# Side-chain choices in a minibinder for a universal stress protein

The starting design is a 64-residue minibinder that lays a strand and a helix against its target, a member of the universal stress protein family from Actinomycetes.

Target: MAGRIVVGVDGSEPSLKALTWAAGQAALTGDSLRAVIAWEYPASWTTAPGVPPDFNPELLAEQILDESLAKALDPAVAAGVTRTVVSGNPAQALIDQAEGASLLVVGDRGHSGFKAAVLGSVSTRVAQHAPCPVVVVRGA

Starting design: HISLNVDMRIEDGKIVVDIEYARSRGGYRPEFIERNYLYVNARSPDSFPTLMLILSHVVNELLQ

Backbone model:
């Protein structure tokens, strides 16, 4: 039976590498691929200066996911990817989405990671707590 | 020439596999390791077939 591979996406270069890798793995195993992006309102969203009044973080997350698929994958492969946009903490969202999955794939850092630093907080938490095996795709 | 290093250990009841590789060309010293993969098995010995498929993928990447 074909399984499901879940990959976390936030638009950063490490997440794009993870997405490309996950698609290659799915092709080898015949598993389906689900790309997940999570979004949150900041606690001080309504008082933050410089934020437009019609800013929609869910729509922005959808756009980032679309752009990521287009950057990382051939169009035919991207068309077959299940896209999932959720609200909430990114690590917890990925842990939840990994329930019943064959594999969870994440990058080693997000937008705020340092190149010389160890794994980012999301990848560390999912590696420790995910209910399925996790691959962290580490970059140079 | 390609060298592959696989380090396996047990942490907190999970099998952790750190996969590193290096590439060298024509007798030069190996290039900087370009990609690492960290496989974390979520408490299942049934994950051995998954590890083998991951290693296949890494090898296929290196041969391209």
């Amino acid at each position: 039976m074909a399984g499901r591979i879940v990959v976390g996406v936030d638009g950063s270069e490490p997440s794009l590498k993870a997405l490309t890798w996950a698609a290659g793995q799915a092709a080898l195993t015949g598993d389906s691929l689900r790309a997940v992006i999570a979004w949150e309102y900041p606690a001080s969203w309504t008082t933050a200066p410089g934020v437009p009044p019609d800013f929609n973080p869910e729509l922005l997350a959808e756009q980032i996911l679309d752009e990521s698929l287009a950057k990382a994958l051939d169009p035919a492969v991207a068309a077959g990817v299940t896209r999932t946009v959720v609200s909430g903490n990114p690590a917890q969202a990925l842990i939840d989405q990994a329930e019943g999955a064959s594999l969870l794939v994440v990058g080693d850092r997000g937008h705020s990671g340092f190149k010389a630093a160890v794994l980012g907080s999301v990848s560390t938490r999912v590696a420790q707590h995910a209910p399925c095996p996790v691959v962290v795709v580490r970059g140079a | 020439h390609i060298s592959l290093n696989v380090d396996m250990r047990i942490e907190d009841g999970k099998i952790v596999v750190d996969i590193e590789y290096a590439r060298s060309r024509g007798g030069y010293r190996p290039e900087f390791i370009e990609r690492n993969y960290l496989y974390v098995n979520a408490r299942s010995p049934d994950s051995f077939p998954t590890l083998m498929l991951i290693l296949s993928h890494v090898v296929n990447e290196l041969l391209q």

The binder's third strand pairs with a target strand, making backbone hydrogen bonds to the target's Val134, Val136 and Arg138. From the binder's helix, Leu53 meets target Thr29, Ile54 rests against target Trp21 and Val135, and His57 lies among target Trp21, Gly24, Gln25 and Leu28. On the binder's second strand, Lys14 hydrogen-bonds to the backbone of target Gln128, and Asp18 forms a salt bridge with target Arg138.

All structures and all gains or losses in binding are computed, and none has been checked by experiment. Each mutant is made from and compared with the working design, meaning the best one so far. Substitutions always refer to the binder.

## 1. V40I

Q: What does V40I, on the third strand, do?

A: It leaves predicted binding about level and is not kept. Val40 touches target Ala127 and makes a backbone hydrogen bond with target Val134. With isoleucine the binder shifts, and this position has no lasting contact. Binder Arg35 gains a backbone bond to target Arg138 while binder Asp18 loses its salt bridge, so gains and losses may cancel.

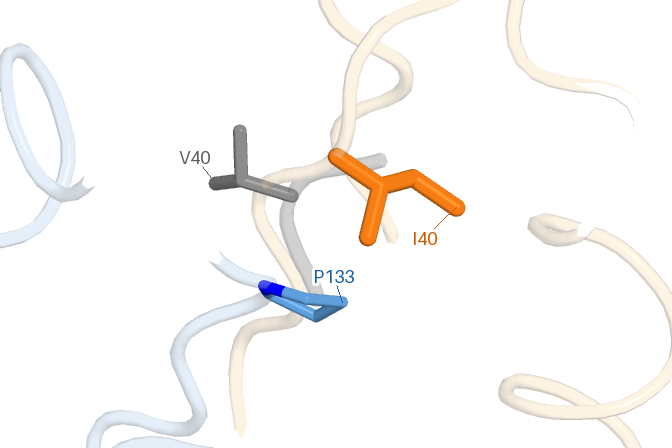
V40I near target Pro133, with the old binder laid onto the new pose, the old side chain in gray, the new in orange and target residues in blue. Dashes in these pictures mark polar contacts in a single prediction; the text follows the consensus of the predictions, so the two can differ.

## 2. E34R

Q: How does E34R, a charge reversal on the same strand, fare?

A: It comes out behind in the prediction. Glu34 only grazes target Ala140, and the mutant cannot be placed reliably on the target. So faint a contact does not explain the loss.

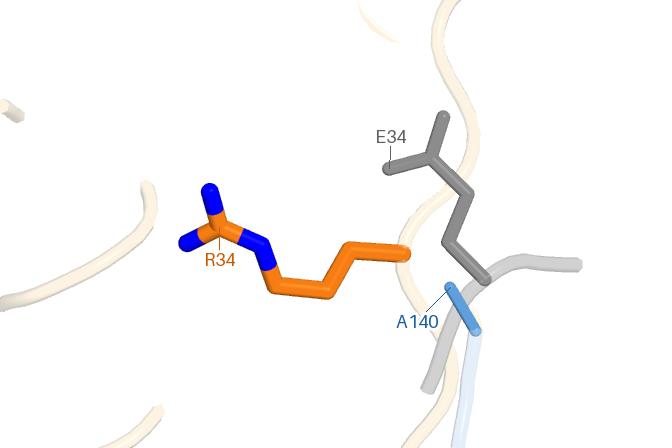
E34R beside target Ala140.

## 3. S47E

Q: What follows from S47E, in the helix?

A: It is predicted to improve binding greatly and becomes the working design. Serine hardly reaches target Pro133, whereas the longer glutamate lies against it. On the binder's first strand, Asn5 now meets target Phe114 and Asp7 forms a salt bridge with target Lys115, although binder Asp18 loses its bridge to target Arg138. The extra reach may help seat the binder across a wider surface.

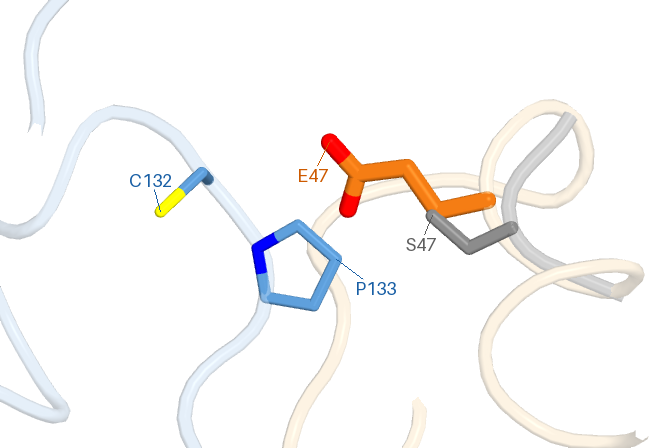
S47E with target Cys132 and Pro133.

## 4. R43W

Q: How does R43W, in the loop before the helix, compare?

A: The prediction puts it far behind. Arg43 lies against target Pro131 and hydrogen-bonds to its backbone, while tryptophan merely brushes target Ala130 and Cys132. The third strand gains some contact, but contacts with the target loop from Gly113 to Lys115 are lost. A rigid ring probably cannot follow arginine's path to that backbone.

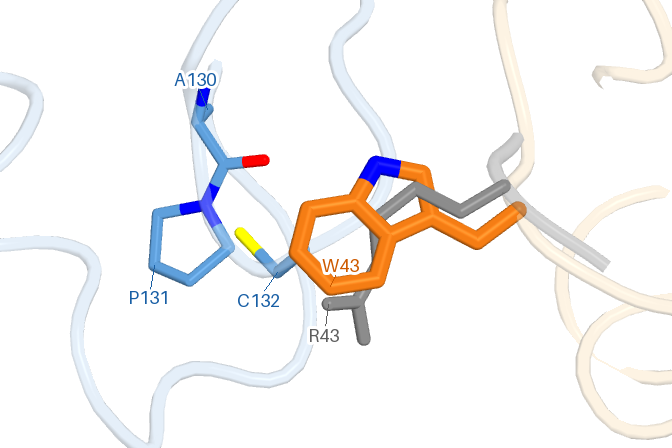
R43W with target Ala130, Pro131 and Cys132.

## 5. S56E

Q: What is the effect of S56E, farther along the helix?

A: This mutant comes out ahead in the prediction, and S56E joins S47E in the working design. Serine scarcely meets target Leu28, but glutamate settles against it. Since leucine is uncharged, the benefit probably comes from the nonpolar stem of the longer side chain.

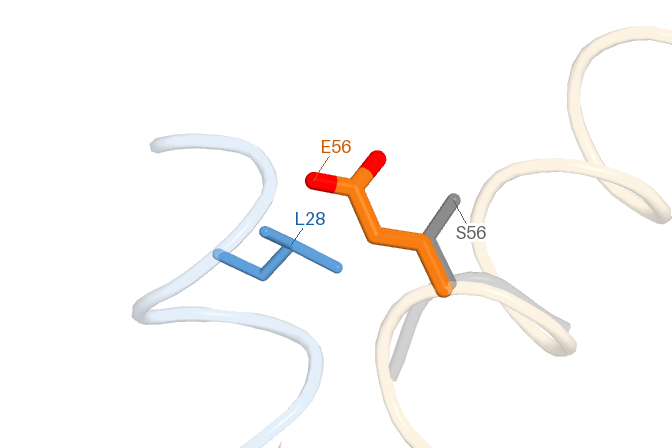
S56E beside target Leu28.

## 6. E47A

Q: What happens with E47A, which shortens a helix side chain?

A: Binding is predicted to be greatly impaired, so Glu47 stays. Alanine gives up the contact with target Pro133, and the binder shifts. Binder Lys14 gains packing against target Gln128, but the first strand loses target Phe114 and Lys115. With serine and alanine both trailing glutamate, length seems to matter here.

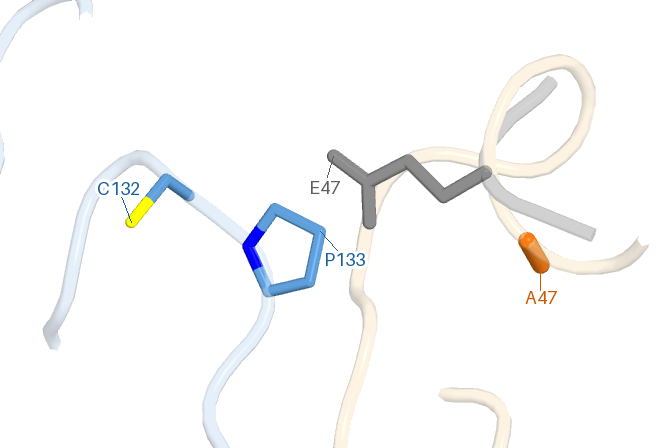
E47A with target Cys132 and Pro133.

## 7. I54M

Q: How does I54M, a swap between hydrophobic residues, turn out?

A: It falls far behind in the prediction. Ile54 sits against a nonpolar patch formed by target Trp21, Leu103 and Val135. The mutant has no dependable placement, so its contacts cannot be read. Flexible, unbranched methionine may fit the patch less well than compact isoleucine.

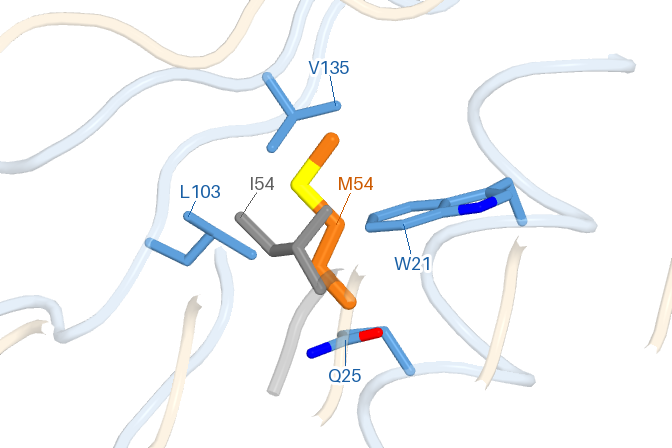
I54M with target Trp21, Gln25, Leu103 and Val135.

## 8. H57N

Q: What does H57N, trading a ring for an amide, do?

A: It is predicted to impair binding. His57 lies against target Trp21, Gly24 and Gln25 and hydrogen-bonds to that glutamine. Asparagine keeps the bond and touches target Leu28, but leaves the target's Trp21 and Gly24. The hydrogen bond alone appears insufficient.

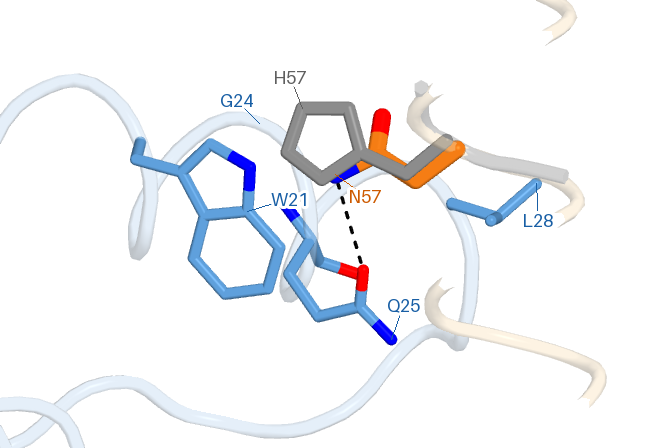
H57N with target Trp21, Gly24, Gln25 and Leu28.

## 9. H57W

Q: What about H57W, which puts a larger ring there?

A: This too comes out behind in the prediction. Tryptophan covers histidine's partners and adds target Leu28, but lacks its hydrogen bond to target Gln25. New hydrogen bonds from binder Asn41 and Leu53 do not make up the difference. Histidine probably suits the site because it combines ring packing with a well-placed polar atom.

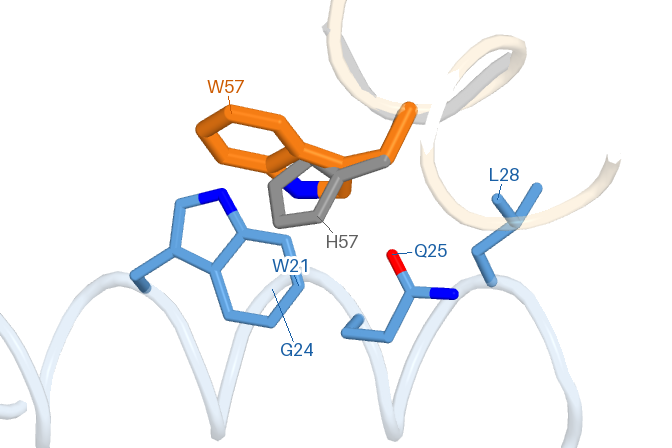
H57W with target Trp21, Gly24, Gln25 and Leu28.

## 10. D18L

Q: How does D18L, on the second strand, fare?

A: It is predicted to impair binding severely. In the working design Asp18 rests against target Phe114 and Lys115, and leucine holds neither. The salt bridge from binder Asp7 to that lysine also disappears. The aspartates may together provide a negative surface that holds the lysine in place.

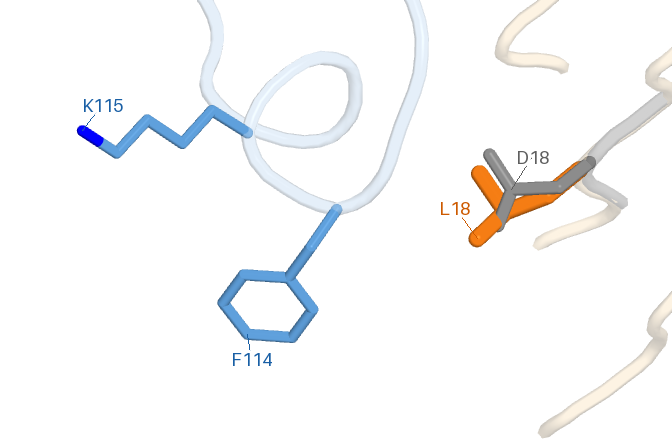
D18L with target Phe114 and Lys115.

## 11. R43I

Q: What results from R43I, a branched hydrophobic residue in the loop?

A: The mutant lands behind in the prediction. Isoleucine touches target Pro133 in place of Pro131, and its side chain cannot donate arginine's hydrogen bond. Binder Leu53 gains target Leu28, but binder Lys14 loses its bonds to target Ala127 and Gln128, and binder Thr50 leaves target Pro133. The lost polar contacts plausibly outweigh the new packing.

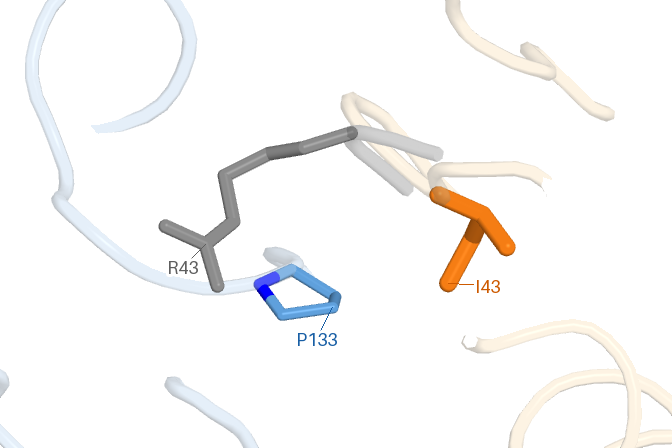
R43I near target Pro133, with the old binder laid onto the new pose.

## 12. R43K

Q: How does R43K, which keeps the positive charge, compare?

A: It is predicted to impair binding. Like arginine, lysine lies against target Pro131 and hydrogen-bonds to its backbone, so the contacts do not explain the difference. Charge alone does not seem to account for arginine's advantage.

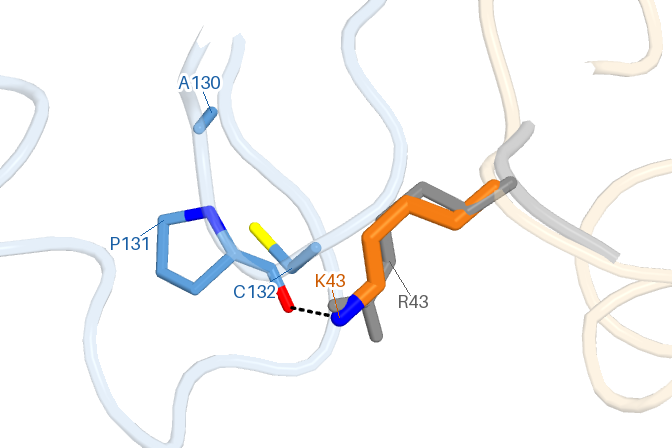
R43K with target Ala130, Pro131 and Cys132.

## 13. N36D

Q: What does N36D, adding a negative charge to the third strand, do?

A: It comes out far behind in the prediction. Asn36 only skims target Lys17, and aspartate forms a salt bridge with it. However, binder Asp7 and Asp18 both let go of target Lys115. The new charge pair apparently costs more elsewhere than it supplies locally.

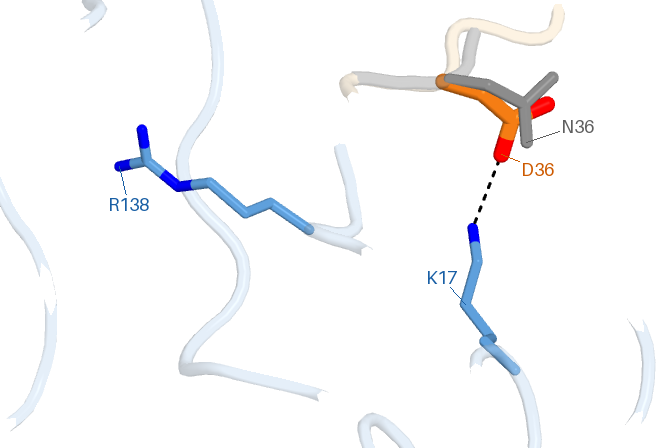
N36D with target Lys17 and Arg138.

## 14. I54D

Q: What follows from I54D, a short acidic residue in the helix?

A: Predicted binding is greatly impaired. Isoleucine's packing against target Trp21, Leu103 and Val135 gives way to a complex too uncertain to interpret. Stripping water from a carboxylate to press it onto a nonpolar surface is costly, which probably adds to the loss of shape.

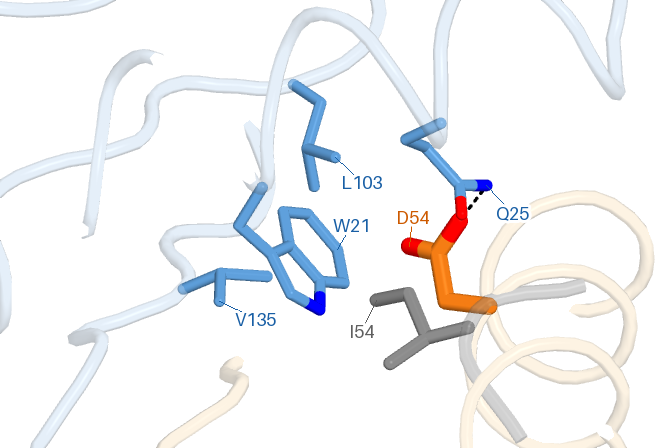
I54D with target Trp21, Gln25, Leu103 and Val135.

## 15. R35E

Q: How does R35E, a charge reversal on the third strand, turn out?

A: The prediction places it behind. Arg35 has no persistent partner, and glutamate only brushes target Lys17. Meanwhile binder Asn5, Asp18 and Tyr37 lose contact with target Phe114, Lys115 and Gly113, respectively. The effect therefore looks indirect, through a looser fit against that loop.

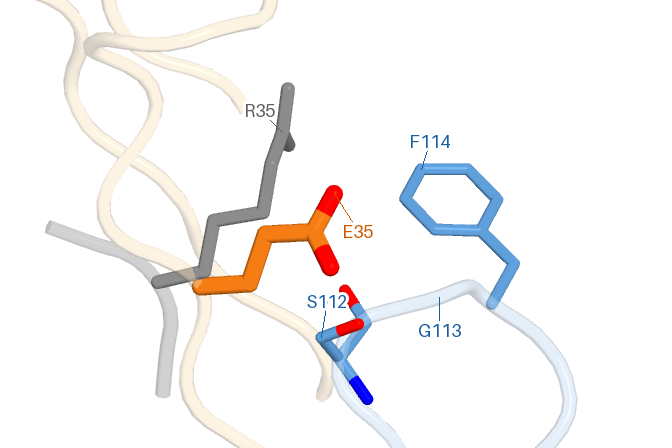
R35E with target Ser112, Gly113 and Phe114.

## 16. N41V

Q: What is the effect of N41V, late in the third strand?

A: It is predicted to improve binding and enters the working design. Valine keeps the backbone pairing with target Val134 but drops asparagine's hydrogen bond to target Ala127, which binder Lys14 also loses. The contacts do not explain the gain, though valine's preference for strands may steady the paired backbone.

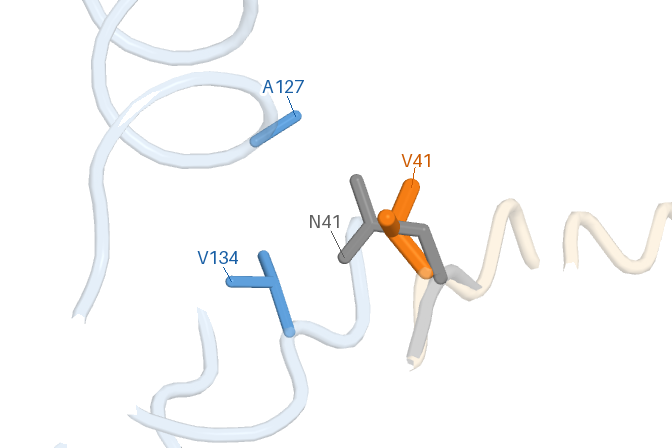
N41V with target Ala127 and Val134.

## 17. I54R

Q: What happens with I54R, a long basic residue in the helix?

A: It ends up far behind in the prediction. Ile54 rests on target Trp21 and Val135, whereas the mutant finds no trustworthy position. Because neutral methionine also does badly, the site appears to need isoleucine's shape as well as its nonpolar character.

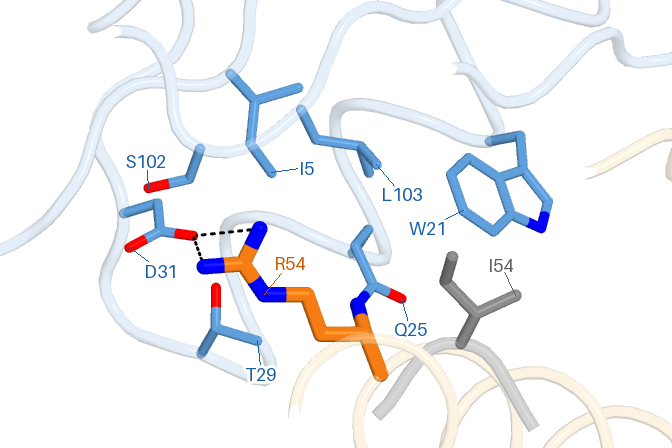
I54R with target residues including Trp21, Gln25, Thr29 and Leu103.

## 18. R43G

Q: How does R43G, which removes a loop side chain, fare?

A: Binding is predicted to be impaired. In this working design Arg43 only grazes target Ala130 and Cys132, and glycine makes no stable contact. Little direct contact is lost, so the cost may lie in a floppier loop.

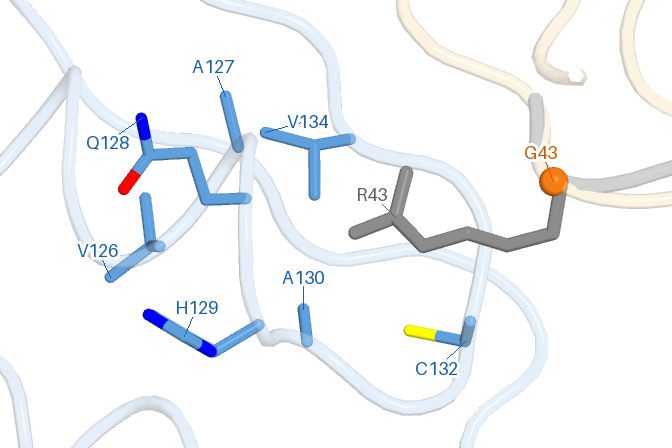
R43G with target Val126 through Ala130, Cys132 and Val134.

## What this target wants from a binder

The best design overall is N41V/S47E/S56E. It comes out far ahead of the start in the prediction, and its interface is modelled with confidence.

Final design: HISLNVDMRIEDGKIVVDIEYARSRGGYRPEFIERNYLYVVARSPDEFPTLMLILEHVVNELLQ

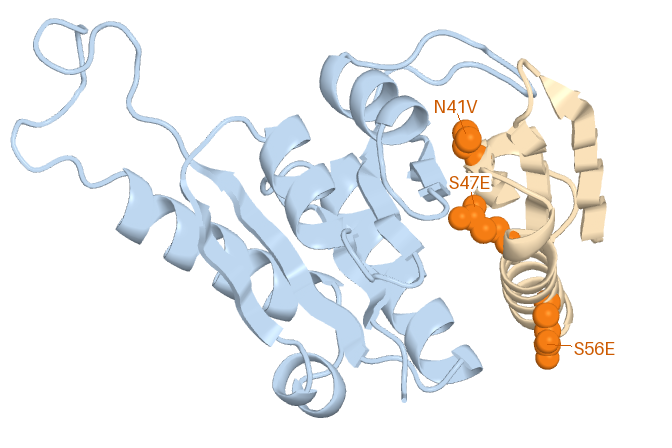
The final complex, with the target in pale blue, the binder in pale orange and the side chains changed by N41V/S47E/S56E as orange spheres.

The predictions favor a binder strand whose Tyr37, Tyr39 and Val41 pair with the backbone of target Arg138, Val136 and Val134, while binder Leu38 covers target Trp21, Val135 and Val137. In the binder's helix they favor branched, nonpolar Ile54 against target Trp21 and Val135, and His57 for both ring packing and a hydrogen bond to target Gln25. Glutamates at binder positions 47 and 56 supply the reach to meet target Pro133 and Leu28. Binder Asp7 and Asp18 suit target Lys115, and arginine leads every alternative tried at binder position 43.

Within the binder, the predictions disfavor charge or methionine at 54, short side chains at 47, leucine at 18, asparagine or tryptophan at 57, charge reversals at 34 and 35, and aspartate at 36. Several mutants that fall behind lose contact with the target loop from Gly113 to Lys115, so a new local contact is best judged together with what happens there.